# Side-chain changes in a nanobody designed against Atg8a

The binder, a nanobody, covers a patch of Autophagy-related 8a, isoform A (Atg8a) where strands, helices and loops bring hydrophobic side chains together with charged ones. All structures and outcomes here are computed, and none rests on a measurement. Numbering is sequential along each chain, not by an antibody scheme.

Target: MKFQYKEEHAFEKRRAEGDKIRRKYPDRVPVIVEKAPKARIGDLDKKKYLVPSDLTVGQFYFLIRKRIHLRPEDALFFFVNNVIPPTSATMGSLYQEHHEEDYFLYIAYSDENVYGMAKIN

Starting binder: EVQLVESGGGLVQPGGSLRLSCTTSTSISDLYFIGWYRQAPGKQRELVASIIWGRNPQYADSMKGRFTISRDNARNTVFLEMNNLTTEDTAVYYCNAELLLANWDNVDYWGQGTQVTVSS

The predicted pose of the binder on its target:
């Protein structure tokens, strides 16, 4: 998956930041959240989040829906390594399995259940 | 930036009661943790009572049954009701909160504290 944050920031700078954050806040995980290509959904005003490790993916969905002002009927899907993570997983377990070498977890979001799919209408 | 303002402290006789308030500048629903700490002169700050998002209130063992933490989400306020106070409860009481979705620079915030004095 392609993230603008990686294009805009050098690997060594990202890794230094991620290492510092992980050491300072061991009970939280640093997450980069970006809109998937071609998604027709509201924008987040920030990409960088520091979330509790014991938060479930489902709880994180709720918080992101609130921040982009989604209505109850609006769809939201997360993608980690092109796979939709299970809602019962914790953000801590998701981070442990999928964090990158810069110590960030990268999550894309979309209104479609396939990464990079545009809505047909 | 979250601001926390404590109130309700004061002088009370042993056996008395006080209700502390902590008003937050953000919605209670944006907080992962909100709680009360206290610090007596010459002692380390200690957790008294707390609410973690999605969980029931928690209390330090010595405060169970005497202290109650509660919240009013509409007024962005958290309370600590303290009953059957003793001189050992004399301390500055601090409100502390952690954001659910924090910036990498600041996870938690502290109020300035409110003095509780239990004396005859």
């Amino acid at each position: 998956m392609k993230f603008q944050y990686k294009e805009e920031h050098a690997f060594e700078k990202r890794r230094a930041e991620g290492d510092k954050i992980r050491r300072k806040y061991p009970d939280r995980v640093p997450v980069i959240v970006e809109k998937a290509p071609k998604a027709r959904i509201g924008d987040l005003d920030k990409k960088k989040y520091l979330v509790p490790s014991d938060l479930t993916v489902g709880q994180f969905y709720f918080l992101i829906r609130k921040r982009i002002h989604l209505r109850p009927e609006d769809a939201l899907f997360f993608f980690v390594n092109n796979v939709i993570p299970p809602t019962s997983a914790t953000m801590g377990s998701l981070y442990q399995e999928h964090h990158e070498e810069d110590y960030f977890l990268y999550i894309a979001y979309s209104d479609e259940n396939v990464y990079g799919m545009a809505k047909i209408n | 930036e979250v601001q926390l303002v404590e109130s309700g402290g004061g002088l009370v006789q042993p056996g008395g009661s006080l209700r502390l308030s902590c008003t937050t500048s953000t919605s209670i629903s944006d907080l992962y943790f909100i709680g009360w700490y206290r610090q007596a002169p010459g002692k380390q700050r200690e957790l008294v009572a707390s609410i973690i998002w999605g969980r029931n209130p928690q209390y330090a063992d010595s405060m169970k049954g005497r202290f109650t933490i509660s919240r009013d989400n509409a007024r962005n306020t958290v309370f600590l009701e303290m009953n059957n106070l003793t001189t050992e409860d004399t301390a500055v009481y601090y409100c502390n909160a952690e954001l659910l979705l924090a910036n990498w620079d600041n996870v938690d915030y502290w109020g300035q504290g409110t003095q509780v004095t239990v004396s005859s």

Each variant is made from, and compared with, the best design so far.

## 1. Position 101

The variant with L to W at position 101 looks like a worse binder in prediction. The binder's L101, in CDR3, lies against target Y49, F60, L63 and R67. With tryptophan no reliable pose emerges, suggesting that the ring is too bulky for this largely hydrophobic site.

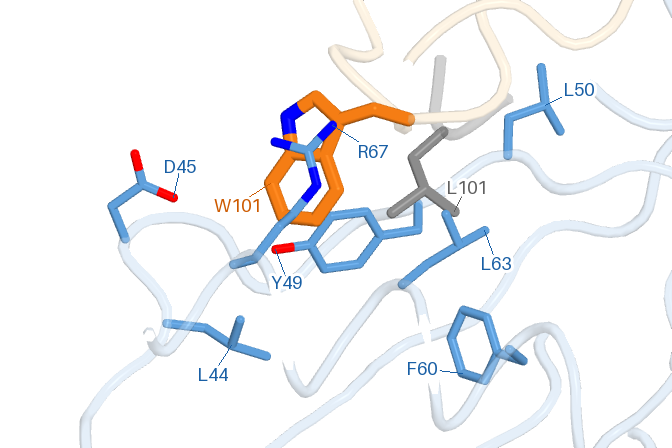
L to W at position 101, laid onto the earlier pose near target Y49, F60 and L63, with the old side chain gray, the new orange and target residues blue. These views use one predicted model apiece and draw its polar contacts as dashes; the discussion ignores those that don't recur across predictions.

## 2. Positions 30, 101 and 105

The swaps are D to S at position 30, L to R at 101 and D to E at 105, and the predicted hold is far looser. The binder's D30 forms a salt bridge with target K66, while its D105 only grazes target Y25. The variant cannot be placed confidently. Losing that bridge and putting charge in the leucine's site are both plausible causes.

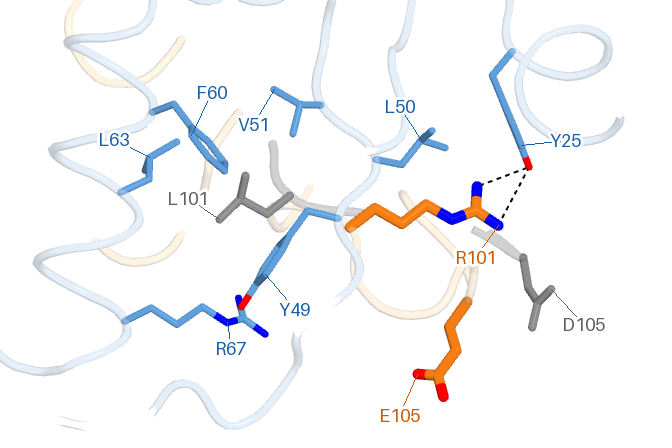
L to R at position 101 and D to E at 105, with target Y25, Y49 and F60.

## 3. Positions 53 and 103

For W to R at position 53 and N to V at 103, the predicted verdict is a gain. In CDR2, position 53 gives up packing against target L55 and Q59 and finds no steady partner. Valine rests against target K46 and Y49, where asparagine made little contact, and the binder's W104 gains a backbone hydrogen bond with target K48. Valine's packing may help, though its effect is not isolated. Both swaps are kept.

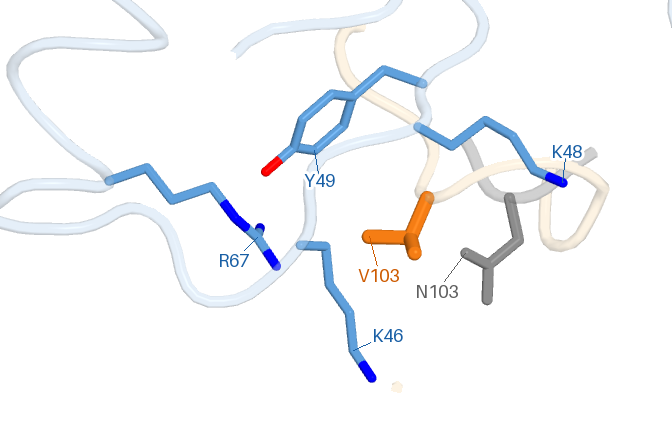
N to V at position 103, with target K46, K48 and Y49.

## 4. Position 32

With Y to F at position 32, the modelled hold loosens. This CDR1 ring still meets target P52, but without its hydroxyl it cannot hydrogen-bond to target D54, which may explain the loss at this stage.

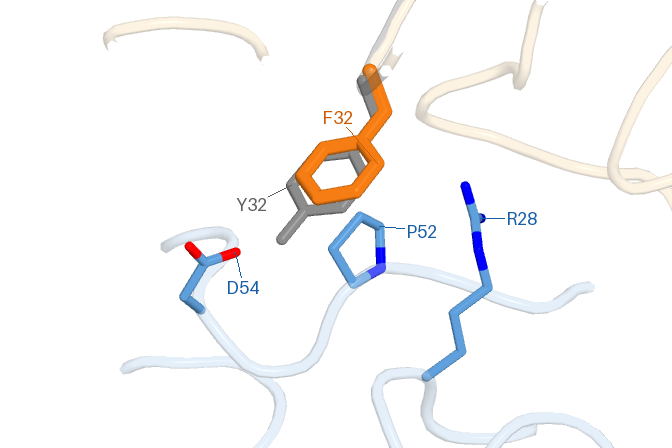
Y to F at position 32, with target R28, P52 and D54.

## 5. Positions 100 and 101

The variant with L to F at position 100 and L to G at 101 is predicted to bind far worse. Both leucines touch target L63, and the backbone at 100 hydrogen-bonds to target R28. No dependable pose remains. Glycine removes a hydrophobic side chain, though the added ring could also interfere.

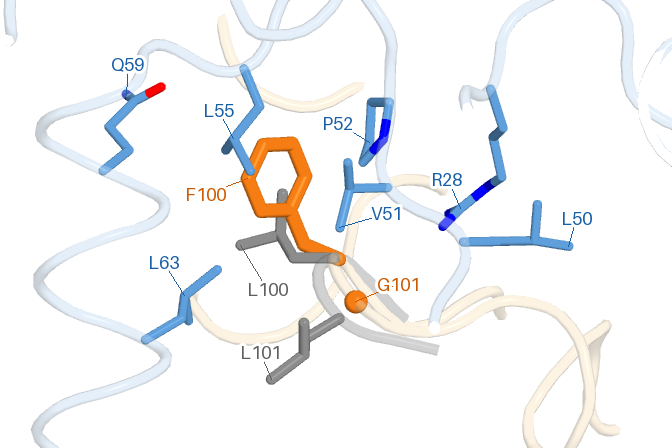
L to F at position 100 and L to G at 101, laid onto the earlier pose near target R28, P52 and L63.

## 6. Position 107

Swapping V to Y at position 107 makes the computed hold far looser. Valine sits against target Y25 and R28, whereas the tyrosine variant has no trustworthy placement. There is probably too little room for a ring.

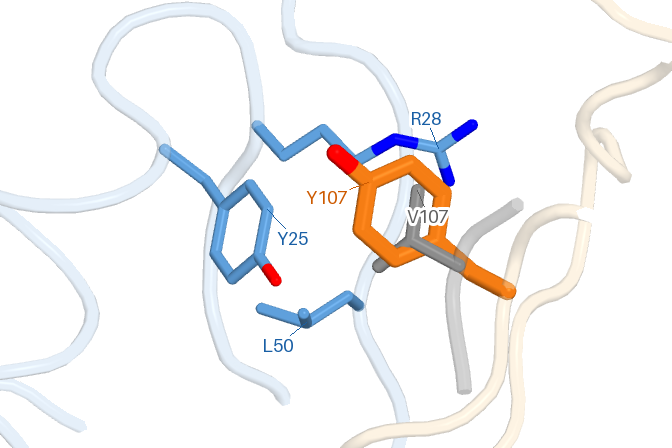
V to Y at position 107, with target Y25, R28 and L50.

## 7. Positions 32 and 107

For Y to R at position 32 and V to D at 107, the predicted verdict is a large loss. Charged groups replace side chains that pack against target P52, Y25 and R28, and the pose becomes uncertain. Either swap could be responsible.

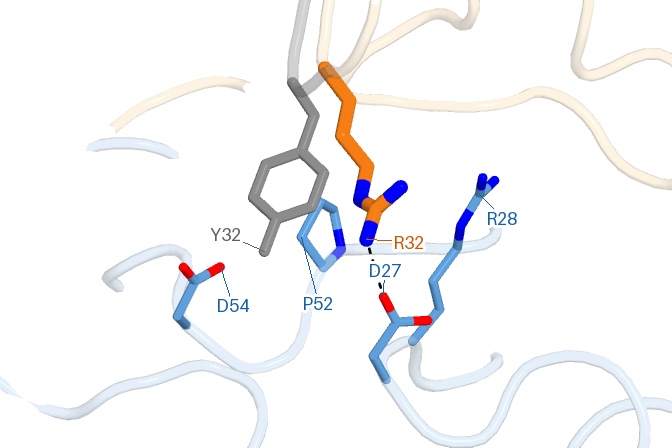
Y to R at position 32, with target R28, P52 and D54.

## 8. Positions 99 and 101

With L to H at position 99 and L to F at 101, the predicted hold loosens greatly. The binder's L99 reaches target R28 through its backbone, which histidine could in principle also do. With no credible pose, the contacts cannot apportion the loss.

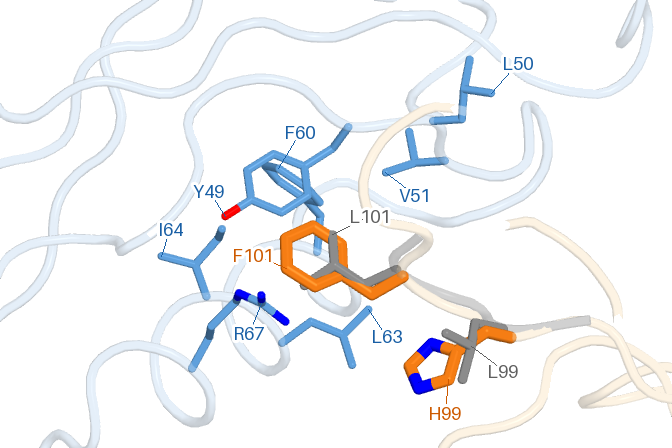
L to H at position 99 and L to F at 101, with target Y49, F60 and L63.

## 9. Position 105

The variant with D to S at position 105 looks like a worse binder in the model. Aspartate only brushes target I21, Y25 and L50, and serine has no stable contact. The binder's Y32 also loses its hydrogen bond to target D54. The local contacts explain little, so the effect may be indirect.

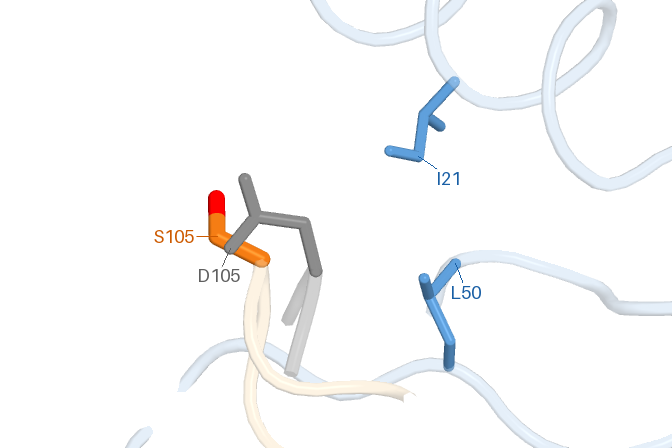
D to S at position 105, with target I21 and L50.

## 10. Position 104

The swap is I in place of W at position 104, and the predicted hold is far tighter. Isoleucine gives up tryptophan's contacts with target E17 and F104, including a hydrogen bond to E17. It keeps target I21, P30, K48 and L50, adds Y49, and preserves the backbone bond with K48. A compact, branched side chain seems to fit this hydrophobic site better.

Other contacts shift too. The binder's R53 forms a salt bridge with target D54, and its R55 switches from target D54 to D27. Its Y32 trades the D54 hydrogen bond for packing against target R28, and its L99 loses the backbone bond to R28. The swap is carried forward.

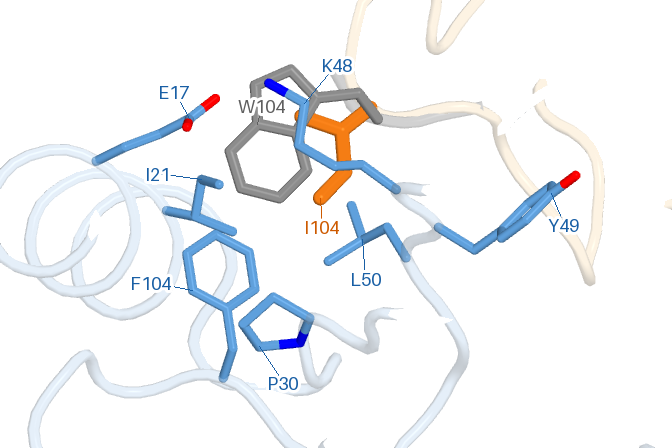
W to I at position 104, with target I21, P30, K48 and L50.

## 11. Positions 55 and 101

For R to Y at position 55 and L to I at 101, the computed verdict is a large loss. Tyrosine cannot maintain the salt bridge to target D27. Isoleucine keeps most of leucine's neighbors, gaining target V51 but losing R67. Both the missing charge and the altered branching may matter.

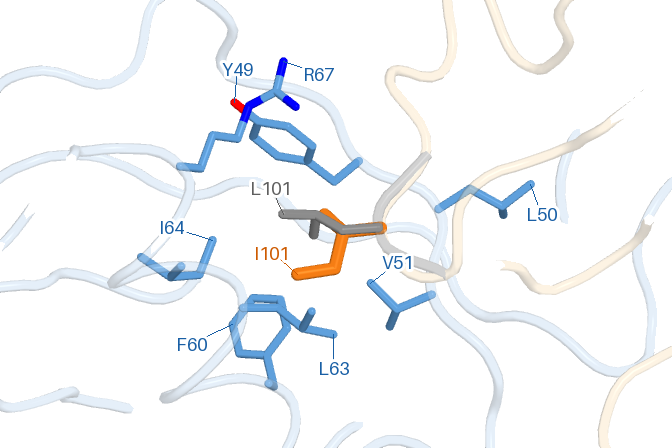
L to I at position 101, with target V51, F60 and R67.

## 12. Positions 30 and 32

With D to R at position 30 and Y to W at 32, the modelled hold loosens greatly. Reversing the charge removes the salt bridge with target K66. Tryptophan adds contact with target D27 and the binder's L99 regains its bond to target R28, but its R53 loses target D54. The two broken salt bridges may outweigh these additions.

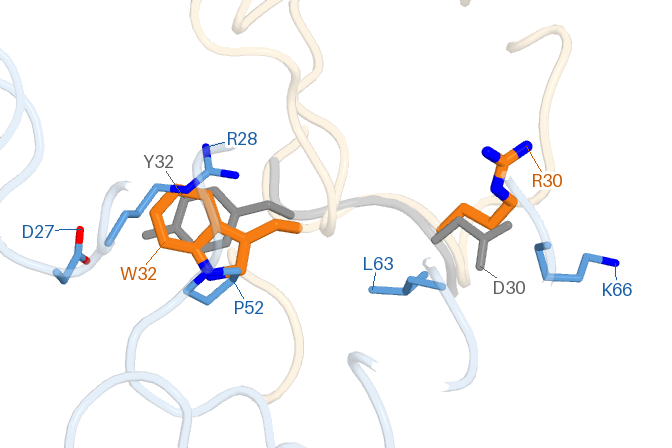
D to R at position 30 and Y to W at 32, with target D27, P52 and K66.

## 13. Positions 53, 98 and 107

The variant with R to W at position 53, E to Q at 98 and V to I at 107 is predicted to bind better. Tryptophan exchanges polar bonds to target D54 and Q59 for packing against P52, D54 and L55. Glutamine hydrogen-bonds to target R28 in place of a salt bridge, and isoleucine settles against target Y25, which valine by now only skims. Added packing may account for the gain, but no swap can be credited alone. All three are kept.

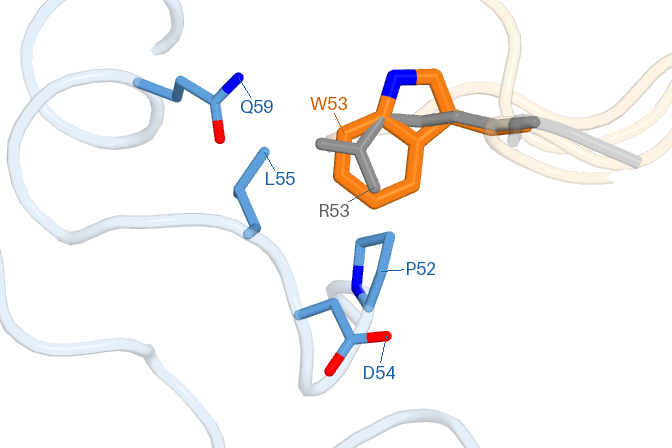
R to W at position 53, with target P52, D54 and L55.

## 14. Positions 32, 98 and 101

The swaps are Y to L at position 32, Q to R at 98 and L to G at 101, and the expected hold is far looser. Leucine retains tyrosine's partners, but arginine brings positive charge near target R28, and glycine leaves the hydrophobic site nearly empty. The binder's W53 also loses target P52 and D54. Repulsion and lost packing probably combine.

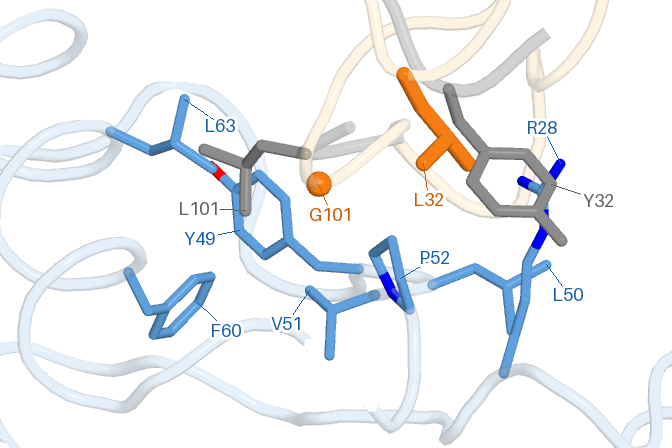
Y to L at position 32 and L to G at 101, with target R28, P52 and L63.

## 15. Positions 32, 103 and 104

For Y to F at position 32, V to D at 103 and I to W at 104, the predicted verdict is a loss. Phenylalanine keeps tyrosine's contacts. Aspartate trades packing against target K46 and Y49 for a salt bridge with R67. Tryptophan recovers target E17 and F104, while the binder's D105 loses both a salt bridge with target K48 and an unfavorable approach to E17. Variant 10 makes tryptophan a likely contributor.

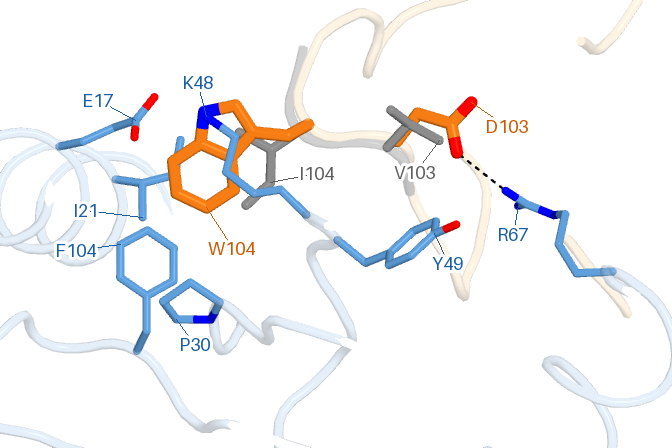
V to D at position 103 and I to W at 104, with target E17, K48 and R67.

## 16. Position 101

With L to F at position 101, the computed hold loosens. The ring keeps all of leucine's partners and adds target V51, and the binder's L99 and L100 gain backbone bonds to target R28. These contacts do not explain the loss; leucine's shape may simply fit with less strain.

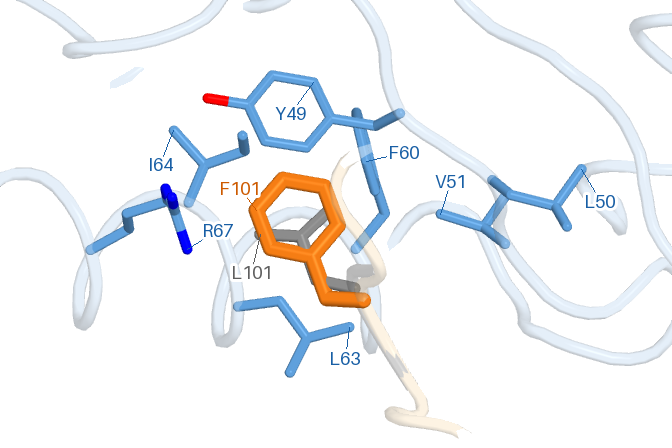
L to F at position 101, with target Y49, V51, F60 and L63.

## 17. Position 102

The variant with A to I at position 102 is predicted to bind far worse. Alanine's backbone hydrogen-bonds to that of target L50, and with isoleucine no reliable pose is found. A larger side chain may keep the backbones apart.

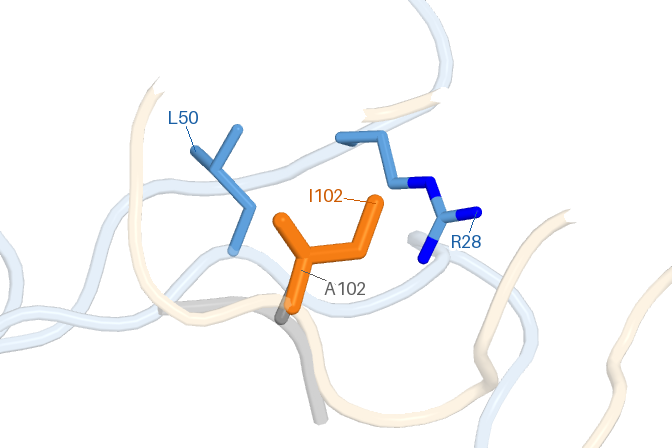
A to I at position 102, with target R28 and L50.

## 18. Positions 32 and 53

Swapping Y to F at position 32 and W to R at 53 makes the predicted hold looser. Phenylalanine preserves contact with target R28 and P52. Arginine restores polar bonds to target D54 and Q59 at the expense of tryptophan's packing. That trade may be unfavorable, but phenylalanine alone also fares worse in variant 4.

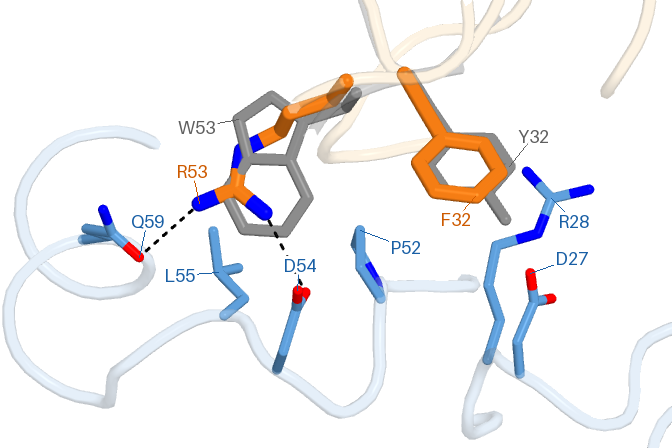
Y to F at position 32 and W to R at 53, with target P52, D54 and Q59.

## What the target wants from a binder

The best design overall is variant 13, with a confidently modelled interface and far better predicted binding than the start. Its net swaps are E to Q at position 98, N to V at 103, W to I at 104 and V to I at 107.

Final binder: EVQLVESGGGLVQPGGSLRLSCTTSTSISDLYFIGWYRQAPGKQRELVASIIWGRNPQYADSMKGRFTISRDNARNTVFLEMNNLTTEDTAVYYCNAQLLLAVIDNIDYWGQGTQVTVSS

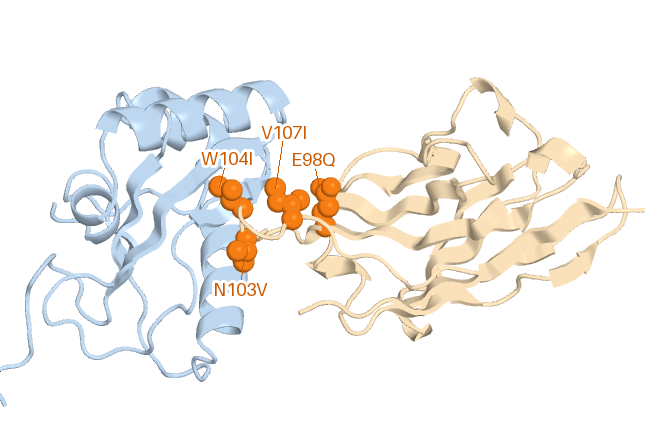
The final complex, with the target pale blue, the binder pale orange and side chains that differ from the start as orange spheres.

The predictions favor a CDR3 of modestly sized hydrophobic side chains. Binder L101 fills the site lined by target Y49, F60, L63 and I64, and binder I104 meets target I21, P30 and L50. Between them, a small A102 pairs its backbone with target L50. Binder V103 and I107 add packing, though their benefit appears only alongside other swaps.

Around this core, the predictions favor binder Y32 and W53 near target P52, and D105 over serine. With less direct evidence, they support complementary polar pairs: binder D30 with target K66, binder R55 with target D27, and binder Q98 with target R28. They argue against aromatic rings at binder positions 101, 104 and 107, bulk at 102, an emptied or charged position 101, and positive charge facing target R28 or K66.